The target is an antirestriction protein from Enterobacterales.

Target sequence: MSAITMRPVSVGTILFRLPDAYAREAIFLSWAGRLSDDYDGGLWAGRMLSNGGYYLVPVARHAYRVCVVGNGYDGVMTAEAFGITLSLFALGHIANITEMDSDISAYHTLRDYALEHSESGAILAAID

Starting binder sequence: SEKEAVKAAVEEVLKGASRVAHGEASNKEIDELAEKAEKLVPVVKEAARKDSRFNNLKNTLILILLWLIHKTKGKHKEKFKELLAELRS

The predicted pose of the binder on its target:
């Protein structure tokens, strides 16, 4: 079994393959603001995973303080871990709305990568 | 704690769902997973109703059931649809 690898891409590379891309992007942006008072807009990057998953990363800062109201998580993550975290919330939200296999799979393939990530403890605690 | 016990049960169902999704589960294993999910759904539903700290766990179980619905056929698919409807009711 090979580890899941990550390849940097543009946000456009991710969005171009999605139906209703604007609506989906809005959900990602909404979750970034909901999870971190440090998020203040700015540039985003895309990440493609070797298992077919993906996530989006706000890259204006190298780290973000993440606060999850529902479970009380409060901690600082790198921009990459914050991107994975917000994308799990966004993809779960999207999949609940659409019930499309591609959205459901996107959530689960990203969650598999999150388990292998160096900040997996923080990511999993935040989405718990 | 109650949250840790519910979390562990959700994770057990998730591990079983992953095996189903990857074609690694026998029909008997899917039956057993459905029984575990059936017992877990009312527990998660009631816990989330009483305490918003369980909302993320409920959402995780919803996503697990959606995954199982898409990866199974026939009676198994219909059973997971029933469980999802119960969880959302």
């Amino acid at each position: 079994m090979s580890a899941i690898t990550m390849r940097p891409v543009s946000v456009g590379t991710i969005l171009f393959r999605l139906p209703d891309a604007y609506a989906r992007e809005a959900i990602f942006l909404s979750w970034a603001g909901r999870l971190s008072d440090d998020y203040d807009g700015g540039l985003w990057a895309g990440r493609m995973l070797s298992n077919g998953g993906y996530y989006l990363v706000p890259v204006a800062r190298h780290a973000y303080r993440v606060c999850v109201v529902g479970n009380g998580y409060d901690g600082v993550m790198t921009a990459e871990a914050f991107g994975i975290t917000l994308s799990l919330f966004a993809l779960g939200h999207i999949a609940n709305i659409t019930e499309m296999d591609s959205d459901i799979s996107a959530y689960h393939t990203l969650r598999d990568y999150a388990l292998e990530h160096s900040e997996s403890g923080a990511i999993l605690a935040a989405i718990d | 704690s109650e949250k840790e016990a519910v979390k562990a049960a959700v994770e057990e169902v998730l591990k079983g769902a992953s095996r189903v999704a990857h074609g690694e589960a026998s029909n008997k294993e899917i039956d057993e997973l459905a029984e575990k999910a059936e017992k877990l759904v009312p527990v998660v539903k009631e816990a989330a109703r009483k305490d918003s700290r369980f909302n993320n766990l409920k959402n995780t179980l919803i996503l697990i059931l959606l995954w199982l619905i898409h990866k199974t056929k026939g009676k198994h698919k219909e059973k997971f649809k029933e469980l999802l409807a119960e969880l959302r009711s």

All structures and outcomes described here are predictions of a structural model, plausible but untested by experiment.

The first variant combines L66->Y with H70->F and ranks far lower than its parent, the starting design. In the parent, binder L66 lies against target E99 and I104, while binder H70 hydrogen-bonds to the E99 backbone and rests on D101 and I104. Phenylalanine cannot make that bond, and tyrosine adds bulk, but the variant has no reliable placement on the target from which to judge either effect.

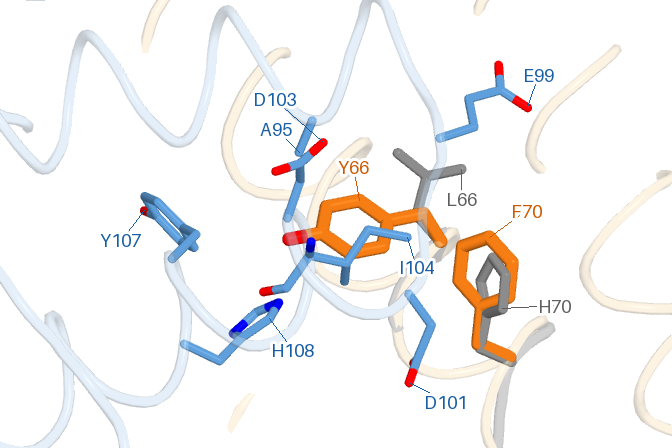
L66->Y and H70->F near target E99, D101 and I104, with old side chains in gray, new ones in orange and target residues in blue. These views use one predicted model apiece and draw its polar contacts as dashes; a bond that most other predictions lack is treated as absent in the text.

The swap W67->L, in the binder's third helix, is computed to be strongly unfavorable. Tryptophan covers target I104 and H108; with leucine, the model cannot settle on a binding mode. A small, branched side chain probably makes a poor substitute for a broad ring on this surface.

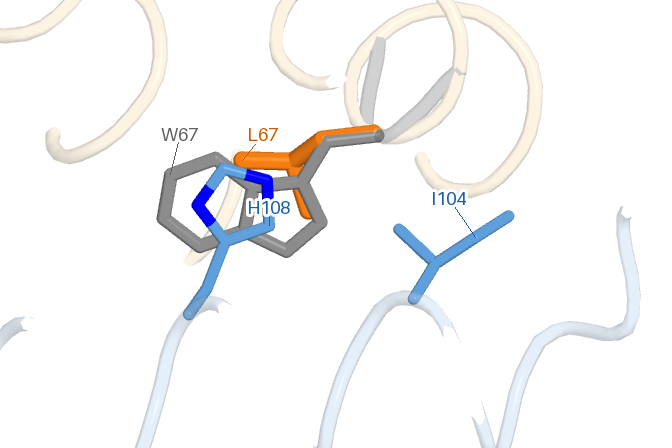
W67->L beside target I104 and H108.

Made alone, L66->Y ranks far below the parent. The leucine's packing against target E99 and I104 again gives way to an uncertain complex, perhaps because a rigid phenol ring does not fit there. This swap is therefore enough for a loss like that of the first variant, and the effect of H70->F remains unknown.

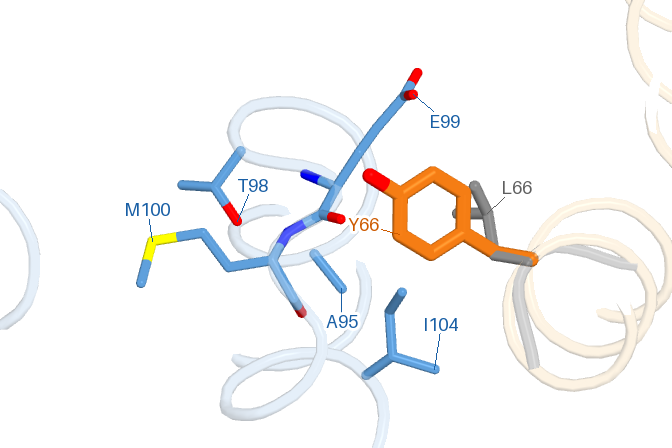
L66->Y among target A95, E99, M100 and I104.

With W67->Y, the design ranks higher and becomes the new parent. Tyrosine lies against target I104 and H108, just as tryptophan does. Together with the leucine result, this suggests that the position needs an aromatic face, although the contacts do not reveal why the smaller ring is preferred.

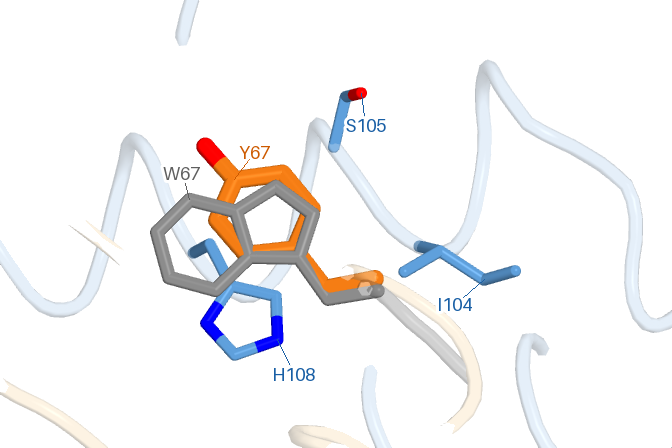
W67->Y with target I104, S105 and H108.

Pairing N56->D with K71->R is computed to be highly unfavorable. In the parent, binder N56 rests on target D128 and hydrogen-bonds to its backbone, while binder K71 only grazes target D101 and S105. The variant cannot be placed with confidence. Aspartate would lose the amide donor and bring negative charge next to D128, a plausible cause that the pairing leaves unproven.

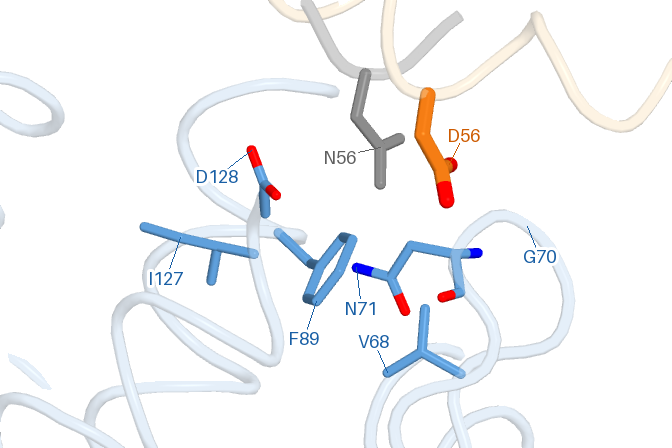
N56->D near target N71, I127 and D128.

The variant carrying L14->R and R53->K ranks much higher and takes over as parent. In the binder's first helix, L14 merely packs against target R111. Arginine keeps that contact, despite the like charge, and adds a salt bridge to target D112 along with packing and a hydrogen bond to H108. Binder position 53 stays marginal with either side chain.

Elsewhere, binder E11 gains a salt bridge to target R111 and contact with L115, and binder S18 hydrogen-bonds to target D112. Binder K7 and N56 lose their polar links to target D128. The new network around R14 is the likeliest source of the gain, though neither swap is tested alone.

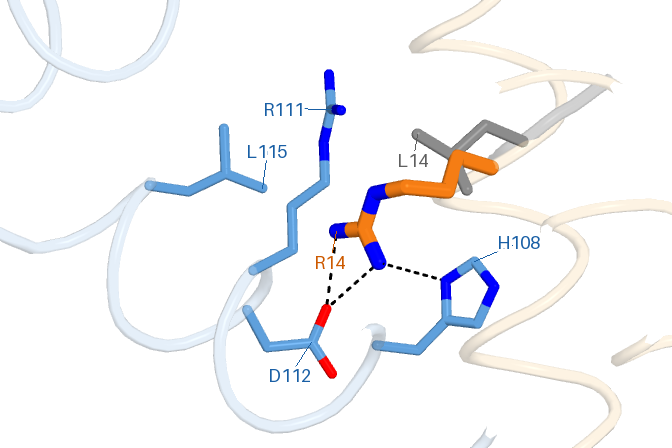
L14->R with target H108, R111, D112 and L115.

Introducing R14->G and L66->F together drops the design far down the ranking. No dependable complex emerges. Glycine removes the side chain that engages target H108, R111 and D112 and may loosen the helix, while phenylalanine puts a ring beside target E99 and I104, where tyrosine fares badly. Either could be responsible.

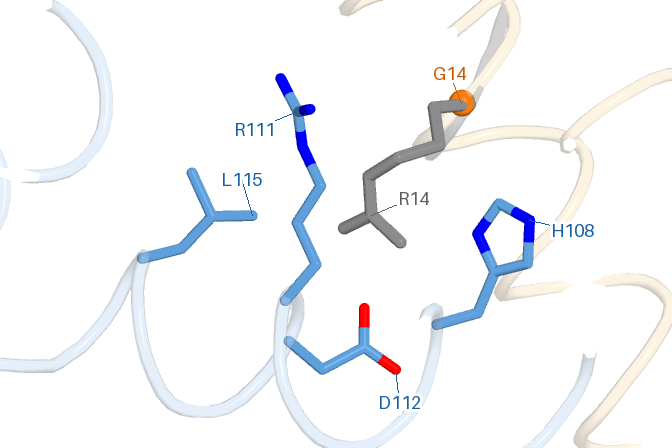
R14->G opposite target H108, R111 and D112.

The swap K3->R leaves the ranking essentially unchanged, and the parent is kept. Both side chains hydrogen-bond to the backbone of target D128, so either long, basic donor appears adequate at this end of the binder's first helix.

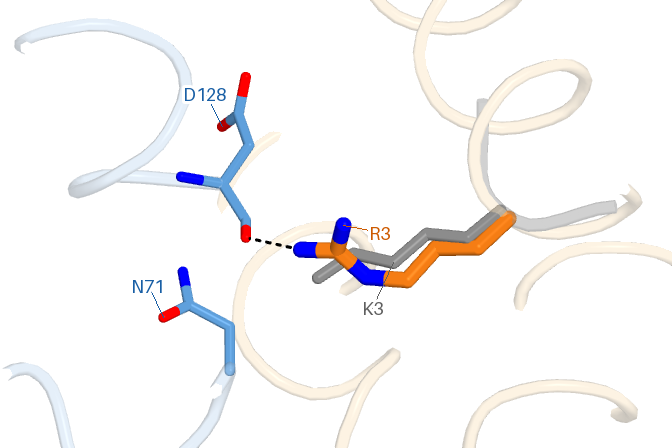
K3->R near target N71 and D128.

Together, K3->N and T60->D are computed to be very unfavorable. The shorter asparagine loses the hydrogen bond to the target D128 backbone. Binder position 60 exchanges its own hydrogen bond to D128 for one to target Y107 and a salt bridge to R111. Binder K7 and N56 regain their polar links to D128, but binder R14 loses its hydrogen bond to target H108 and binder E11 leaves target L115. The new bonds may come at the cost of seating the first helix well.

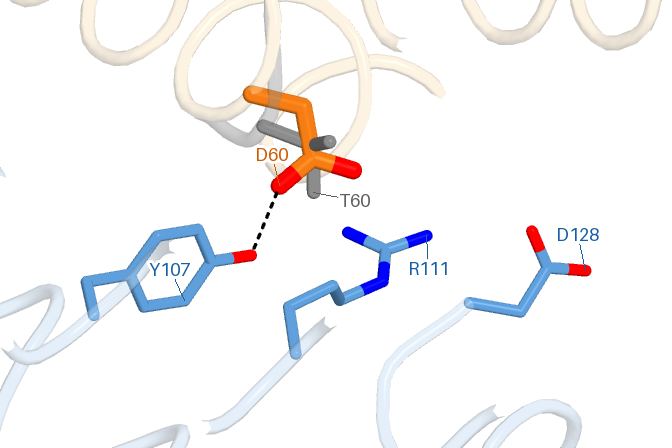
T60->D among target Y107, R111 and D128.

With L63->F, the variant ranks far lower. The ring keeps the leucine's contacts with target G92, Y107 and H108 and also reaches A95 and N96. Yet the R14 hydrogen bond to target H108 and the E11 contact with target L115 disappear again, as binder K7 and N56 renew their bonds to target D128. Extra bulk in the third helix seems to shift the binder, so wider contact need not mean a better fit.

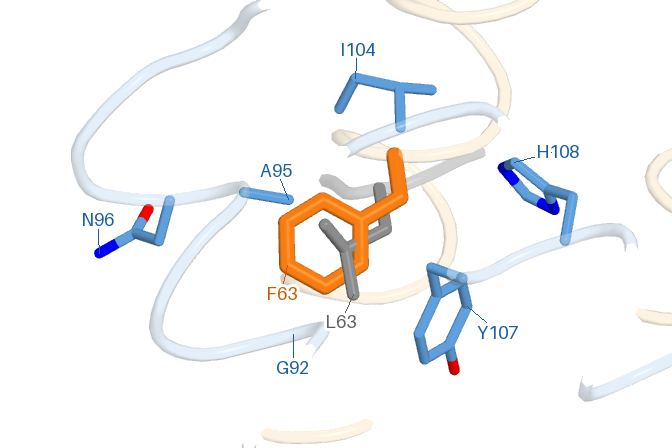
L63->F with target G92, A95, N96, Y107 and H108.

The combination of K7->M and K53->F ranks about level with the parent, which stays in place. Methionine only brushes target L124 and D128, whereas lysine packs against D128. At binder position 53, phenylalanine turns a glancing contact into packing on target N71. Both sites appear tolerant, unless the effects cancel.

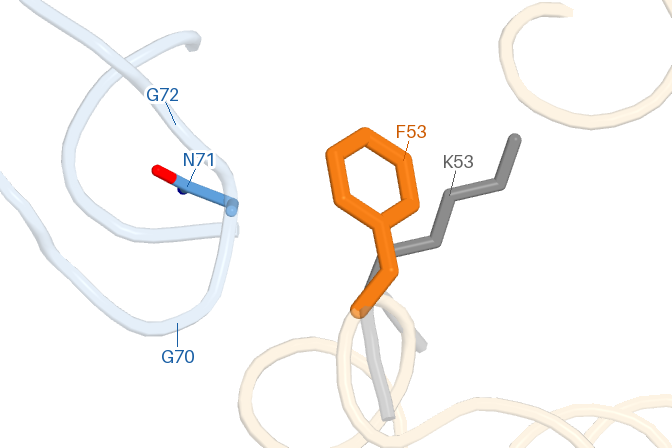
K53->F beside target G70, N71 and G72.

A variant with S18->Y and S52->D is computed to be markedly unfavorable. Tyrosine leans on target D112 without the serine's hydrogen bond, while binder position 52 barely reaches target G70 before or after. Binder R14 and E11 also lose their packing on target H108 and L115, respectively. Crowding by the tyrosine is a reasonable explanation, although the added acid may contribute.

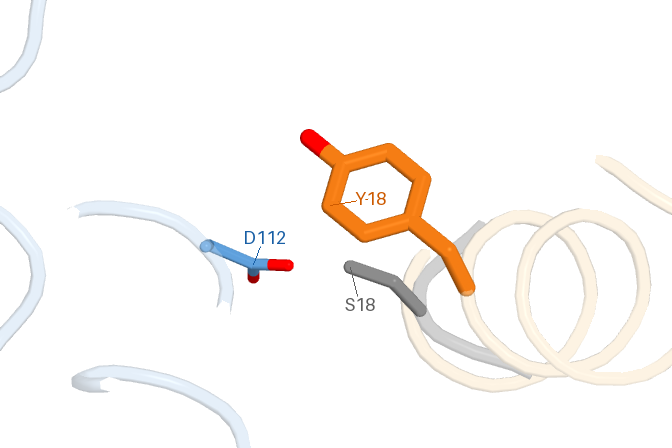
S18->Y next to target D112.

The swap H22->K ranks higher, and this variant becomes the parent. Histidine only skims target D112, and lysine has no steady partner, so direct contacts do not explain the gain. Binder R14 does acquire a hydrogen bond to the backbone of target H108, but that bond also appears in the neutral variant with K7->M and K53->F.

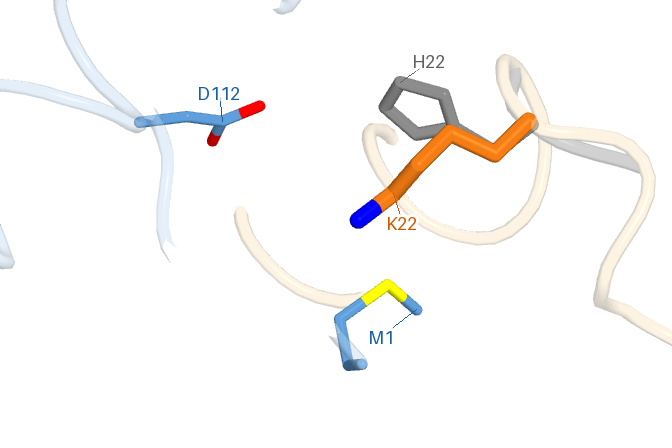
H22->K with target M1 and D112.

Making E11->I is computed to be roughly neutral, and the swap is not retained. Isoleucine gives up the salt bridge to target R111 and the packing on L115, but also removes a negative charge near target D128. These changes may offset one another.

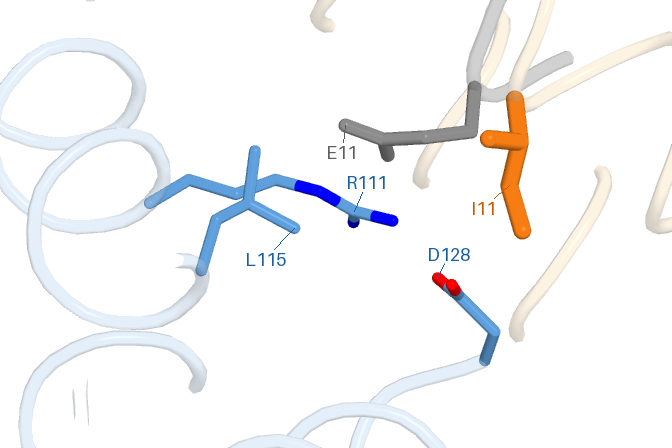
E11->I near target R111, L115 and D128.

The charge reversal R14->E ranks much lower than the parent. Glutamate still touches target R111, but it loses the hydrogen bonds to H108 and faces D112 with a like charge in place of a salt bridge. Binder E11 also loses its hold on target R111 and L115. This single swap supports the inference that position 14 does better complementing D112 and H108 than matching the positive R111.

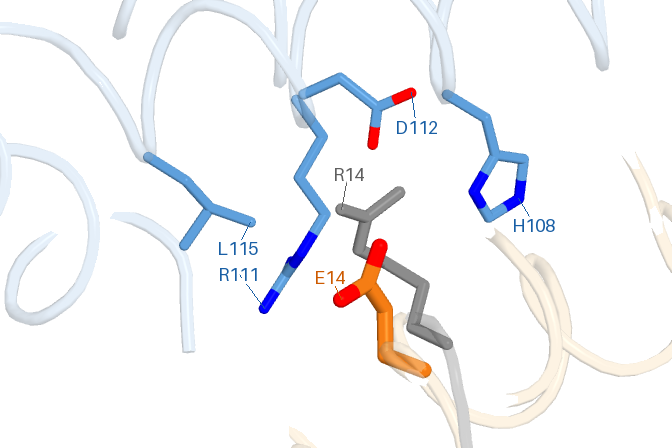
R14->E with target H108, R111, D112 and L115.

The pair K15->R and R88->K is computed to be unfavorable. Binder position 15 loses a faint contact with target L115, while lysine at position 88, in the fourth helix, preserves the salt bridge to target E99. Binder K7 gains a salt bridge to target D128. These modest changes do not clearly account for the decline.

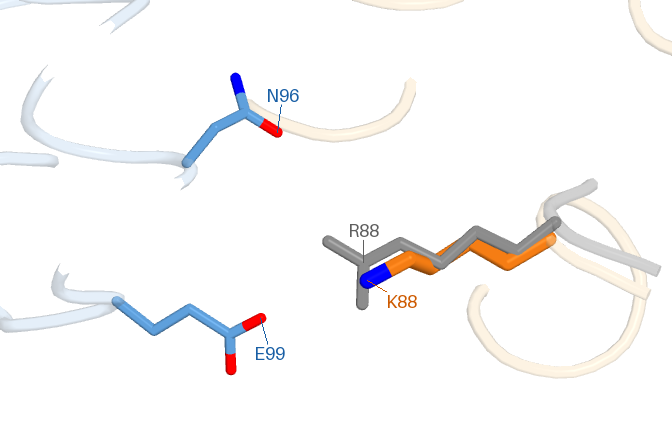
R88->K beside target N96 and E99.

The best design overall carries L14->R, H22->K, R53->K and W67->Y. It ranks far above the starting design, and its interface is predicted with confidence.

Final binder sequence: SEKEAVKAAVEEVRKGASRVAKGEASNKEIDELAEKAEKLVPVVKEAARKDSKFNNLKNTLILILLYLIHKTKGKHKEKFKELLAELRS

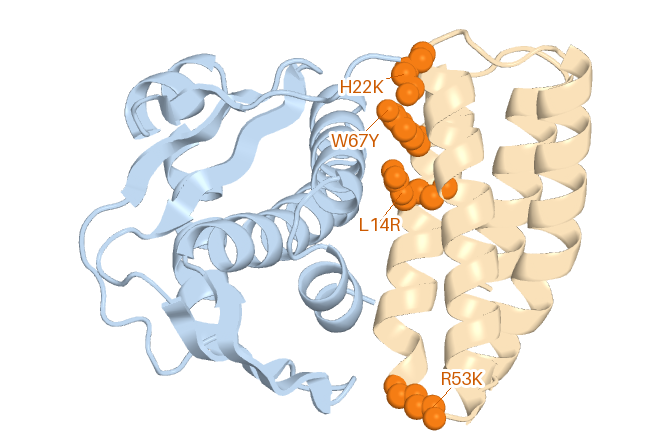
The final complex, with the target in pale blue, the binder in pale orange and side chains that differ from the start as orange spheres.

Against this target, the predictions favor a binder that grips the helix bearing I104, Y107, H108, R111 and D112 with both packing and polar contacts. The binder's third helix supplies most of the packing: leucine at 63 against target G92 and Y107, leucine at 66 against target E99 and I104, and an aromatic residue at 67, preferably tyrosine, over target I104 and H108. The first helix supplies arginine at 14 for target H108 and D112, with a small hydrogen-bonding serine at 18.

Around this core, binder K3 and T60 hydrogen-bond to target D128, binder H70 bonds to the target E99 backbone, and binder K71 and R88 pair with target D101 and E99, respectively. Lysine is favored over histidine at binder position 22, while positions 7, 11 and 53 appear more permissive.

The predictions argue against phenylalanine at binder position 63, tyrosine at 66, leucine at 67 and glutamate at 14. Acids at 56 or 60, near target D128, and a bulky residue at 18 are also suspect, though the evidence for these comes only from paired swaps.